The target is transcription elongation factor GreB.

Target sequence: MNRKLLTAEGYQRLQDELNDLVRKERPEITKIVSWAASLGDRSENADYIYNKRKLREIDRRIRYLTKLFEVAHKVEYSPEQDGKAYFGAWVELENDEGEIIKFRIVGDEEIYGRKDYISLQSPIAKACLGKSVDDEIQVQTPTGKKIWYICQINYNQ

Starting minibinder sequence: QPSVREQLEEIEELLKEMRAKGKKTKEFEEVYNKLKKAYDEGGGRLNPYQEYTLKNLVHEMRLKVQ

Structure prediction before any mutation:
């Protein structure tokens, strides 16, 4: 069974989202849908149609998160990781041209909306795994083979 | 999950941002143009290899634009 790795922060954030959907959002939208349905023809009631769609979106998200947590594995920070790039690490790379990139290695489900988060499954994250400061990594990207040197690794943020 | 169209639109915005910051864009433009051509010729679709390339191009550009 394939595990879905999540940082402790990502795991908690998604768990909070699921709890909020189940305990607050869904009950509230269900009341709105019921009230709107009581006012007239459901097929032509804009409030009913809009809120029924929102309810379906909420149910889809709840189902997705519930299934995700069946295979999710929370990865906690441990001091033994210090000095090496593993899941949850913030990594800074520099190339021979002096270009610098910074990112955190996280689970796929944590990336949404963050430019500085990158998937553990990505070629660049895989090339970093187990490496230390000053190590060279080689990565095949859509723009070609790239060589980077690890300048910094930290787990603090 | 963002659509192929949404990802292509994001690349256009990332190119604009990179140009504004004085960053090199040529190699990203070359890959983007190939993907855009395939998208247009494929009736608004990409095959799985092209979708993977697109996803990774977005990620590479997000890191470089910072």
């Amino acid at each position: 069974m394939n595990r879905k790795l999540l940082t402790a922060e990502g795991y908690q954030r998604l768990q909070d989202e699921l709890n909020d959907l189940v305990r607050k959002e869904r009950p509230e939208i269900t009341k709105i849908v019921s009230w709107a349905a009581s006012l007239g023809d459901r097929s032509e009631n804009a409030d009913y149609i809009y809120n029924k769609r929102k309810l379906r979106e909420i149910d889809r998200r709840i189902r997705y998160l519930t299934k995700l947590f069946e295979v999710a594995h929370k990865v906690e920070y441990s001091p033994e990781q210090d000095g090496k790039a593993y899941f949850g690490a913030w990594v800074e790379l520099e190339n021979d041209e002096g270009e610098i990139i910074k990112f955190r290695i996280v689970g796929d489900e944590e990336i949404y909306g963050r430019k500085d988060y990158i998937s553990l499954q990505s070629p660049i994250a895989k090339a970093c795994l187990g490496k230390s400061v000053d190590d060279e990594i080689q990565v095949q990207t859509p723009t070609g083979k790239k060589i980077w040197y690890i300048c910094q690794i930290n787990y603090n943020q | 999950q963002p659509s192929v169209r949404e990802q292509l639109e994001e690349i256009e915005e990332l190119l604009k941002e990179m140009r504004a910051k004085g960053k090199k864009t040529k190699e990203f433009e070359e890959v983007y143009n190939k993907l855009k051509k395939a998208y247009d010729e494929g009736g608004g679709r990409l095959n799985p290899y092209q979708e993977y390339t697109l996803k990774n191009l977005v990620h590479e550009m997000r890191l470089k634009v910072q």

All structures and binding effects described here are predicted by computation, and none has been measured in a laboratory.

## Design 1: T53F

What happens when Thr53, in the binder's third helix, becomes phenylalanine?

Prediction: T53F is expected to be damaging. Thr53 rests against the target's Pro142, whereas the substituted binder cannot be placed on the target with confidence. An aromatic ring may be too bulky for this spot, though that is only an inference. The starting design remains the best so far.

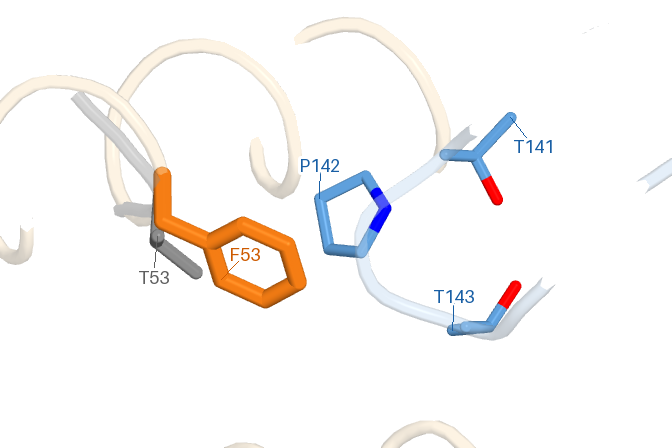
T53F laid onto the earlier design's pose near the target's Thr141, Pro142 and Thr143, with the old side chain gray, the new one orange and target residues blue. Throughout, dashed lines are the polar contacts of just the one model drawn; the text counts only contacts that most of the models share.

## Design 2: L14Y

How does the binder fare with tyrosine in place of Leu14, in its first helix?

Prediction: L14Y is expected to be tolerated. Leu14 only grazes the target's Lys115, while the longer tyrosine settles against it. Aromatic rings can lie along a lysine side chain, but the closer contact brings no clear benefit here, and the substitution is not kept.

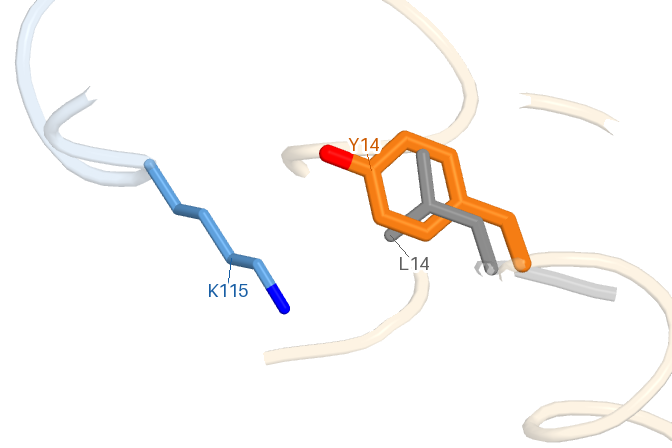
L14Y beside the target's Lys115.

## Design 3: L14F

And what if the same leucine becomes phenylalanine?

Prediction: With L14F, the modelled interaction gets weaker. The faint contact between Leu14 and the target's Lys115 gives way to a complex with no reliable arrangement. Ring size alone cannot be the reason, since tyrosine is tolerated. Its hydroxyl may suit this partly polar setting, but the contacts do not settle the matter. Leu14 stays.

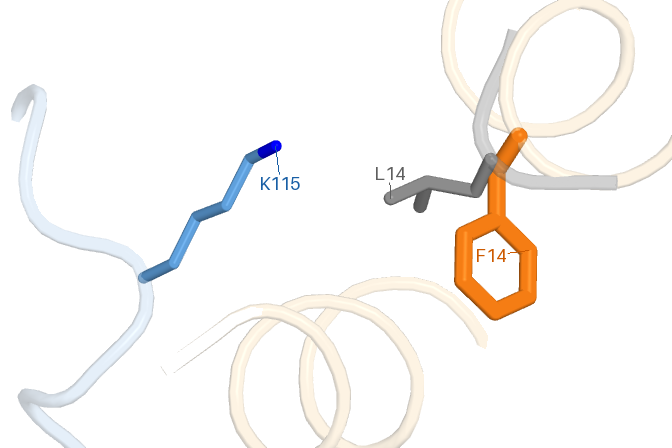
L14F laid onto the earlier design's pose, with the target's Lys115.

## Design 4: E27H

What does histidine do in place of Glu27, in the binder's second helix?

Prediction: E27H is predicted to destabilize the complex. Glu27 lies against the target's Thr143 and forms a salt bridge with its Lys146. With histidine, the binder's position becomes uncertain. Histidine carries no negative charge, so loss of the salt bridge is a plausible cause. Glu27 is retained.

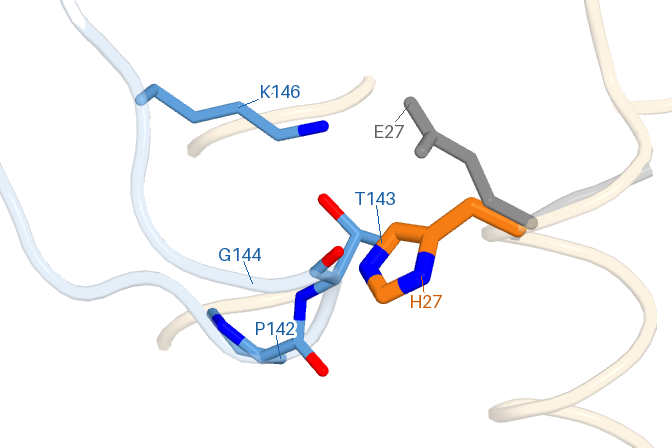
E27H laid onto the earlier design's pose, near the target's Pro142, Thr143, Gly144 and Lys146.

## Design 5: L14I

Does it matter whether binder position 14 holds leucine or its isomer isoleucine?

Prediction: L14I leaves predicted affinity about the same. The binder shifts on the target, and isoleucine makes no lasting contact where leucine brushed the target's Lys115. Since neither losing this contact nor increasing it with tyrosine changes much, it probably contributes little. The starting design is still the best so far.

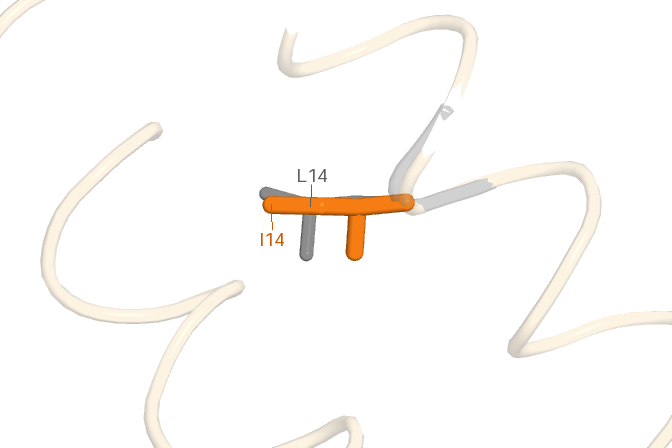
L14I, with the old binder laid onto the new pose and no target residue near enough to draw.

## Design 6: Y49K

What follows from replacing Tyr49, in the binder's third helix, with lysine?

Prediction: Y49K produces a large increase in predicted affinity. Neither tyrosine nor lysine touches the target consistently, so direct contacts do not explain the gain. At the far end of the helix, the binder's Val65 and Gln66 now meet the target's Lys115. Exchanging an aromatic ring for a flexible, charged side chain may alter how the helix sits, but this is speculation. The Y49K design becomes the best so far.

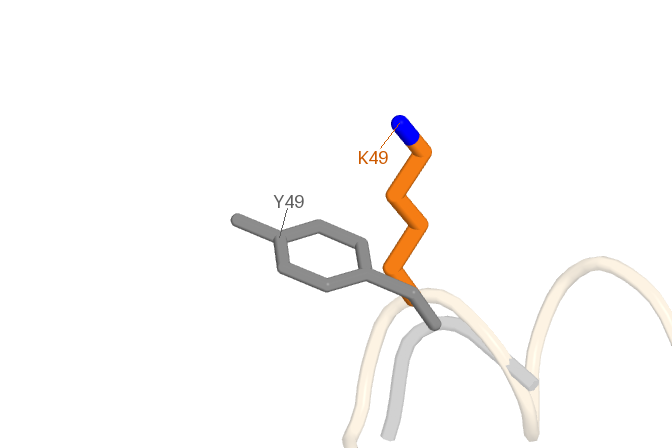
Y49K, with no target residue close enough to be shown.

## Design 7: H59E

With Lys49 in place, what is the effect of changing the third helix's His59 to glutamate?

Prediction: H59E is expected to be advantageous. His59 makes only glancing contact with the target's Ile111. Glu59 instead lies against the target's Ile118 and forms a hydrogen bond with its Ser122. Glutamate seems suited to this mixed surface, offering a short hydrocarbon stretch to the isoleucine and a carboxylate to the serine. The best design so far now carries Y49K and H59E.

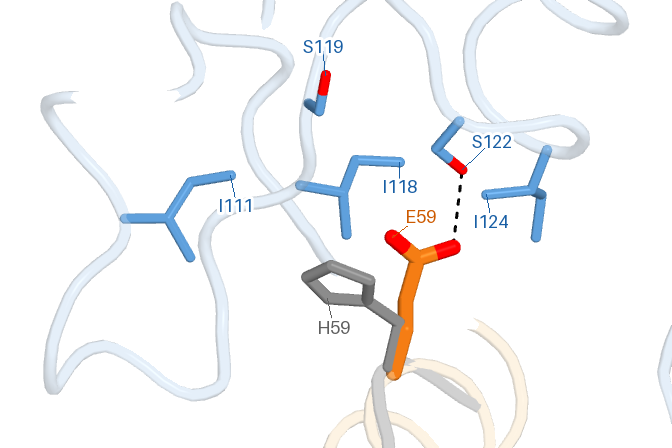
H59E among the target's Ile111, Ile118, Ser119, Ser122 and Ile124.

## Design 8: V31F

How does the complex respond when Val31, in the binder's second helix, becomes phenylalanine?

Prediction: V31F is expected to be severely damaging. Both side chains touch the target's Pro142 and Thr143, and the binder's Leu14 even gains contact with the target's Lys115. These contacts do not account for the drop. Possibly valine already fills the available space, so that a ring strains the fit around the target's loop. Val31 stays.

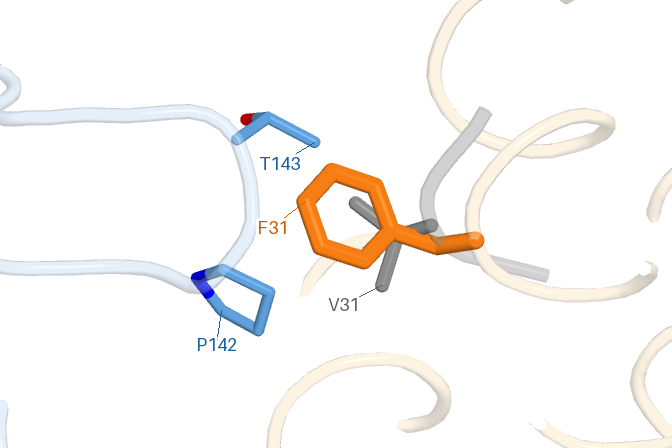
V31F against the target's Pro142 and Thr143.

## Design 9: R62Q

What happens if Arg62, late in the binder's third helix, becomes neutral glutamine?

Prediction: R62Q ranks about level with the best design so far. Arginine and glutamine both lie alongside the target's Lys115. Removing a positive charge next to a lysine might seem helpful, but the result suggests that charge matters little at this position. The substitution is not carried forward.

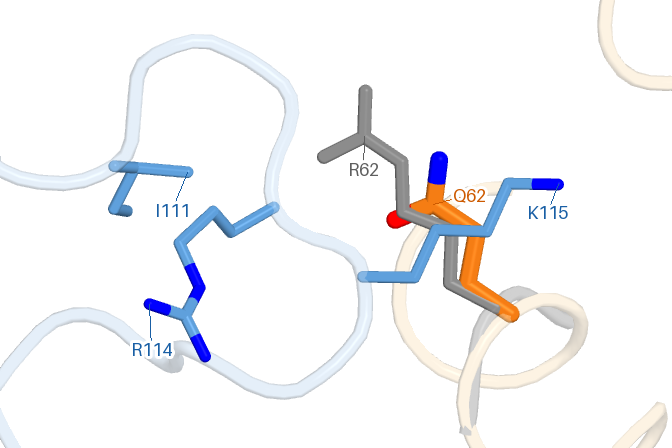
R62Q near the target's Ile111, Arg114 and Lys115.

## Design 10: R62K

And if that arginine becomes lysine, which keeps the positive charge?

Prediction: R62K is expected to be tolerated, with no clear gain. Lys62 keeps the contact with the target's Lys115, and the binder's Gln66 picks up one with the target's Asp116. Arginine, glutamine and lysine all serve similarly, perhaps because each is long, flexible and polar. The binder keeps Arg62.

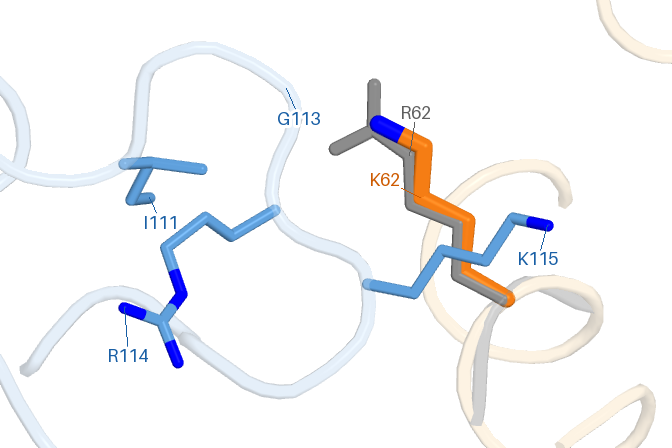
R62K near the target's Ile111, Gly113, Arg114 and Lys115.

## Design 11: N56L

What does leucine do in place of Asn56, midway along the binder's third helix?

Prediction: N56L is predicted to stabilize the complex. In the best design so far, Asn56 touches the target's Pro123 and Pro142, and leucine touches the same residues. The difference is likely chemical: proline rings offer hydrocarbon surfaces, which suit leucine better than a polar amide. Leucine also favors helix formation. N56L joins Y49K and H59E in the best design so far.

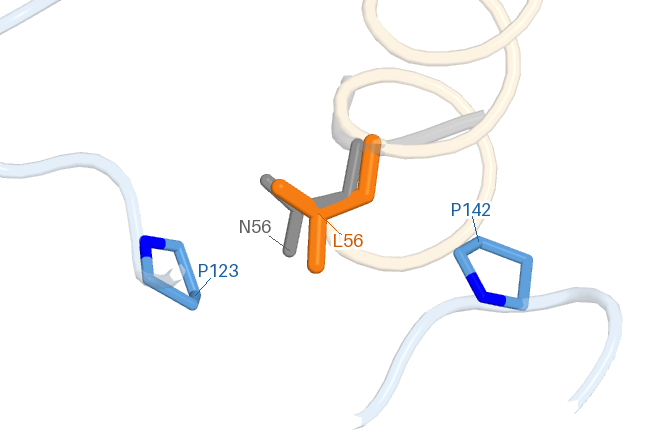
N56L with the target's Pro123 and Pro142.

## Design 12: D40E

Does lengthening Asp40 to glutamate, in the binder's second helix, make a difference?

Prediction: With D40E, the modelled interaction is essentially unchanged. The negative charge is preserved, and neither side chain has a steady partner on the target. Elsewhere, the binder's Lys64 no longer sits close to the target's like-charged Lys146, without evident benefit. Asp40 is retained.

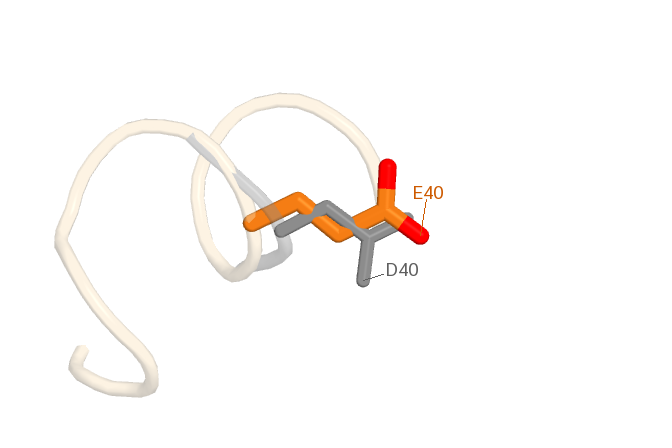
D40E, with no target residue within drawing range.

## Design 13: L57Y

How does tyrosine fare in place of Leu57, in the binder's third helix?

Prediction: L57Y causes a large decrease in predicted affinity. Leu57 rests on the target's Pro142, and tyrosine reaches Thr143 as well. However, the binder's Phe28 loses contact with Thr143, and its Val31 loses both Pro142 and Thr143. The larger side chain appears to push the second helix off the target's loop, costing more than it adds. Leu57 stays.

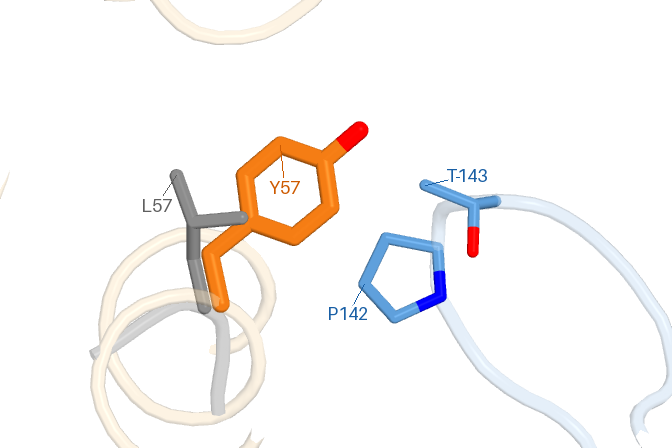
L57Y against the target's Pro142 and Thr143.

## Design 14: M18L

What comes of exchanging Met18 for leucine in the binder's first helix?

Prediction: M18L is expected to be tolerated. These hydrophobic side chains are similar in size, and neither engages the target consistently. As with D40E, the binder's Lys64 moves away from the target's Lys146 without a clear gain, suggesting that this pairing of like charges costs little. The substitution is not kept.

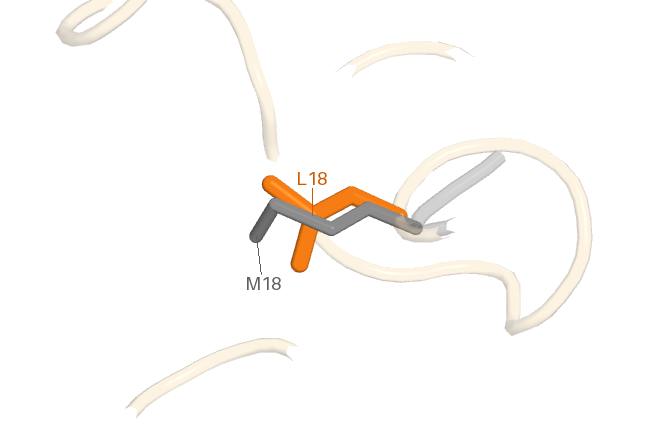
M18L, with no target residue near enough to appear.

## Design 15: K24S

What if Lys24, in the loop between the binder's first and second helices, becomes serine?

Prediction: Predicted affinity holds roughly steady with K24S. Neither the long, charged lysine nor the small, neutral serine makes a persistent contact with the target. The binder's Val65 gains contact with the target's Lys115, to no apparent effect. The best design so far is unchanged.

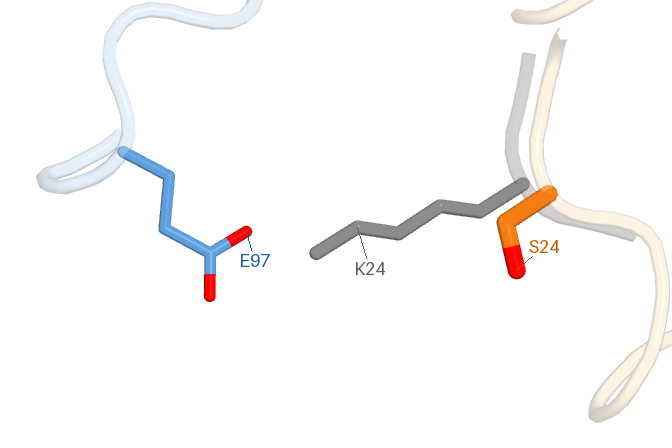
K24S near the target's Glu97.

## Design 16: F28Y

What is the effect of turning Phe28, in the binder's second helix, into tyrosine?

Prediction: F28Y ranks about the same as the best design so far. Either ring lies against the target's Thr143, so the added hydroxyl seems to be accommodated without helping. Meanwhile, the binder's Lys64 trades close packing with the target's Glu99 for contact with Ile101 and draws away from Lys146. Phe28 is kept.

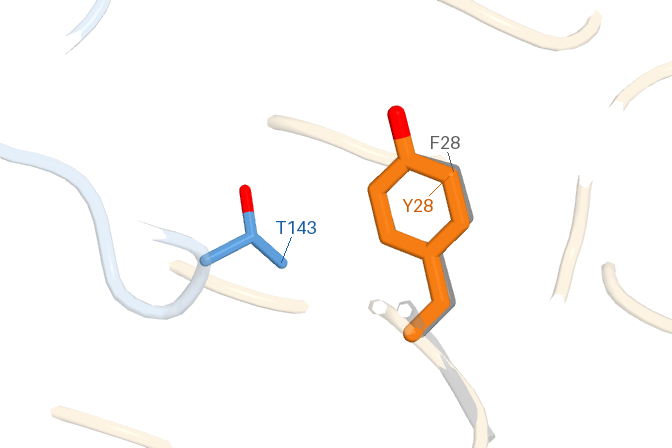
F28Y beside the target's Thr143.

## Design 17: K24I

Back in the binder's loop, how does hydrophobic isoleucine compare with Lys24?

Prediction: K24I is expected to be tolerated. Like lysine and serine, isoleucine finds no lasting partner on the target. Charged, polar and hydrophobic side chains all give similar results, so this position probably has little say in the interface. Lys24 stays.

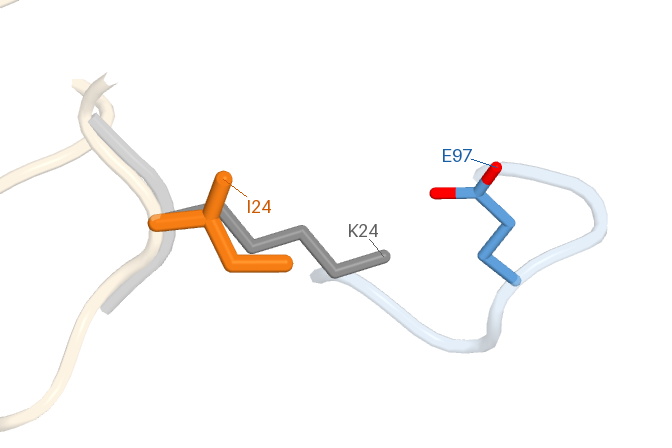
K24I near the target's Glu97.

## Design 18: L56A

What happens when the binder's Leu56 is shortened to alanine?

Prediction: With L56A, the modelled interaction gets weaker. Alanine still touches the target's Pro142 but no longer reaches Pro123. Because alanine is also nonpolar and favors helices, those properties alone seem insufficient. Taken with the asparagine result, this suggests that the position needs both hydrophobic character and enough length to span the prolines. Leu56 is retained.

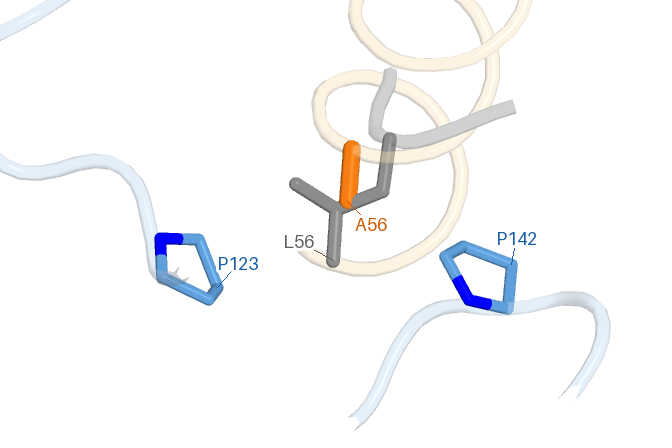
L56A with the target's Pro123 and Pro142.

## Design 19: L57R

How does the binder respond to arginine in place of Leu57?

Prediction: R at this position, the L57R substitution, is predicted to destabilize the complex severely. Where leucine sits against the target's Pro142, arginine leaves the binder without a dependable placement. Both arginine and tyrosine are longer and more polar than leucine, which points to a snug, nonpolar site. Leu57 stays.

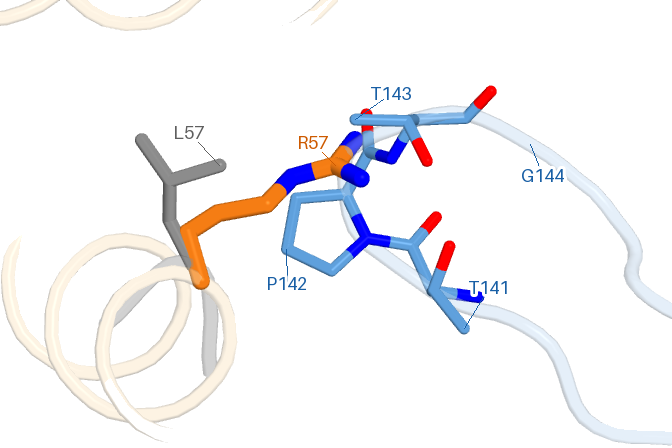
L57R laid onto the earlier design's pose, near the target's Thr141, Pro142, Thr143 and Gly144.

## The final design

The best design overall carries Y49K, N56L and H59E. It ranks far better than the starting design, and its interface is predicted with confidence.

Final sequence: QPSVREQLEEIEELLKEMRAKGKKTKEFEEVYNKLKKAYDEGGGRLNPKQEYTLKLLVEEMRLKVQ

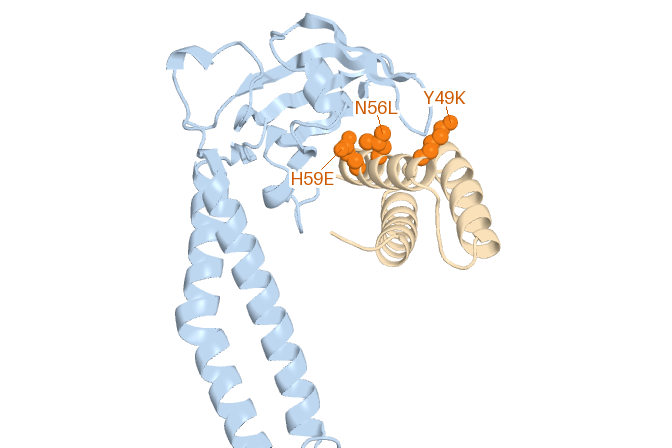
The whole final complex, with the target pale blue, the binder pale orange and the side chains that differ from the start as orange spheres.

## What this target wants from a binder

The predictions favor a close fit around the target's loop from Thr141 to Thr143. The binder's Val31, Thr53 and Leu57 meet Pro142, and compact side chains are preferred at these positions. Phe28 lies against Thr143, where tyrosine serves about as well. Position 56 favors a hydrophobic side chain, such as leucine, long enough to reach both Pro123 and Pro142.

Glutamate is favored over histidine at binder position 27, where it pairs with the target's Lys146, and at 59, where it meets Ile118 and hydrogen-bonds to Ser122. Lysine is strongly favored over tyrosine at 49, for reasons the contacts leave open.

Other modelled contacts are not tested by substitution. The binder's Glu60 hydrogen-bonds to Thr141 and Thr143, and its Leu63 covers the target's hydrophobic Ile101, Phe103 and Ile118. Its Glu17 and Lys64 form salt bridges with the target's Lys115 and Glu99, respectively.

The substitutions tried at binder positions 18, 24, 40 and 62 make little predicted difference. The predictions argue against phenylalanine at 14, 31 or 53, tyrosine or arginine at 57, and alanine at 56. Above all, they favor keeping extra bulk away from the target's Pro142.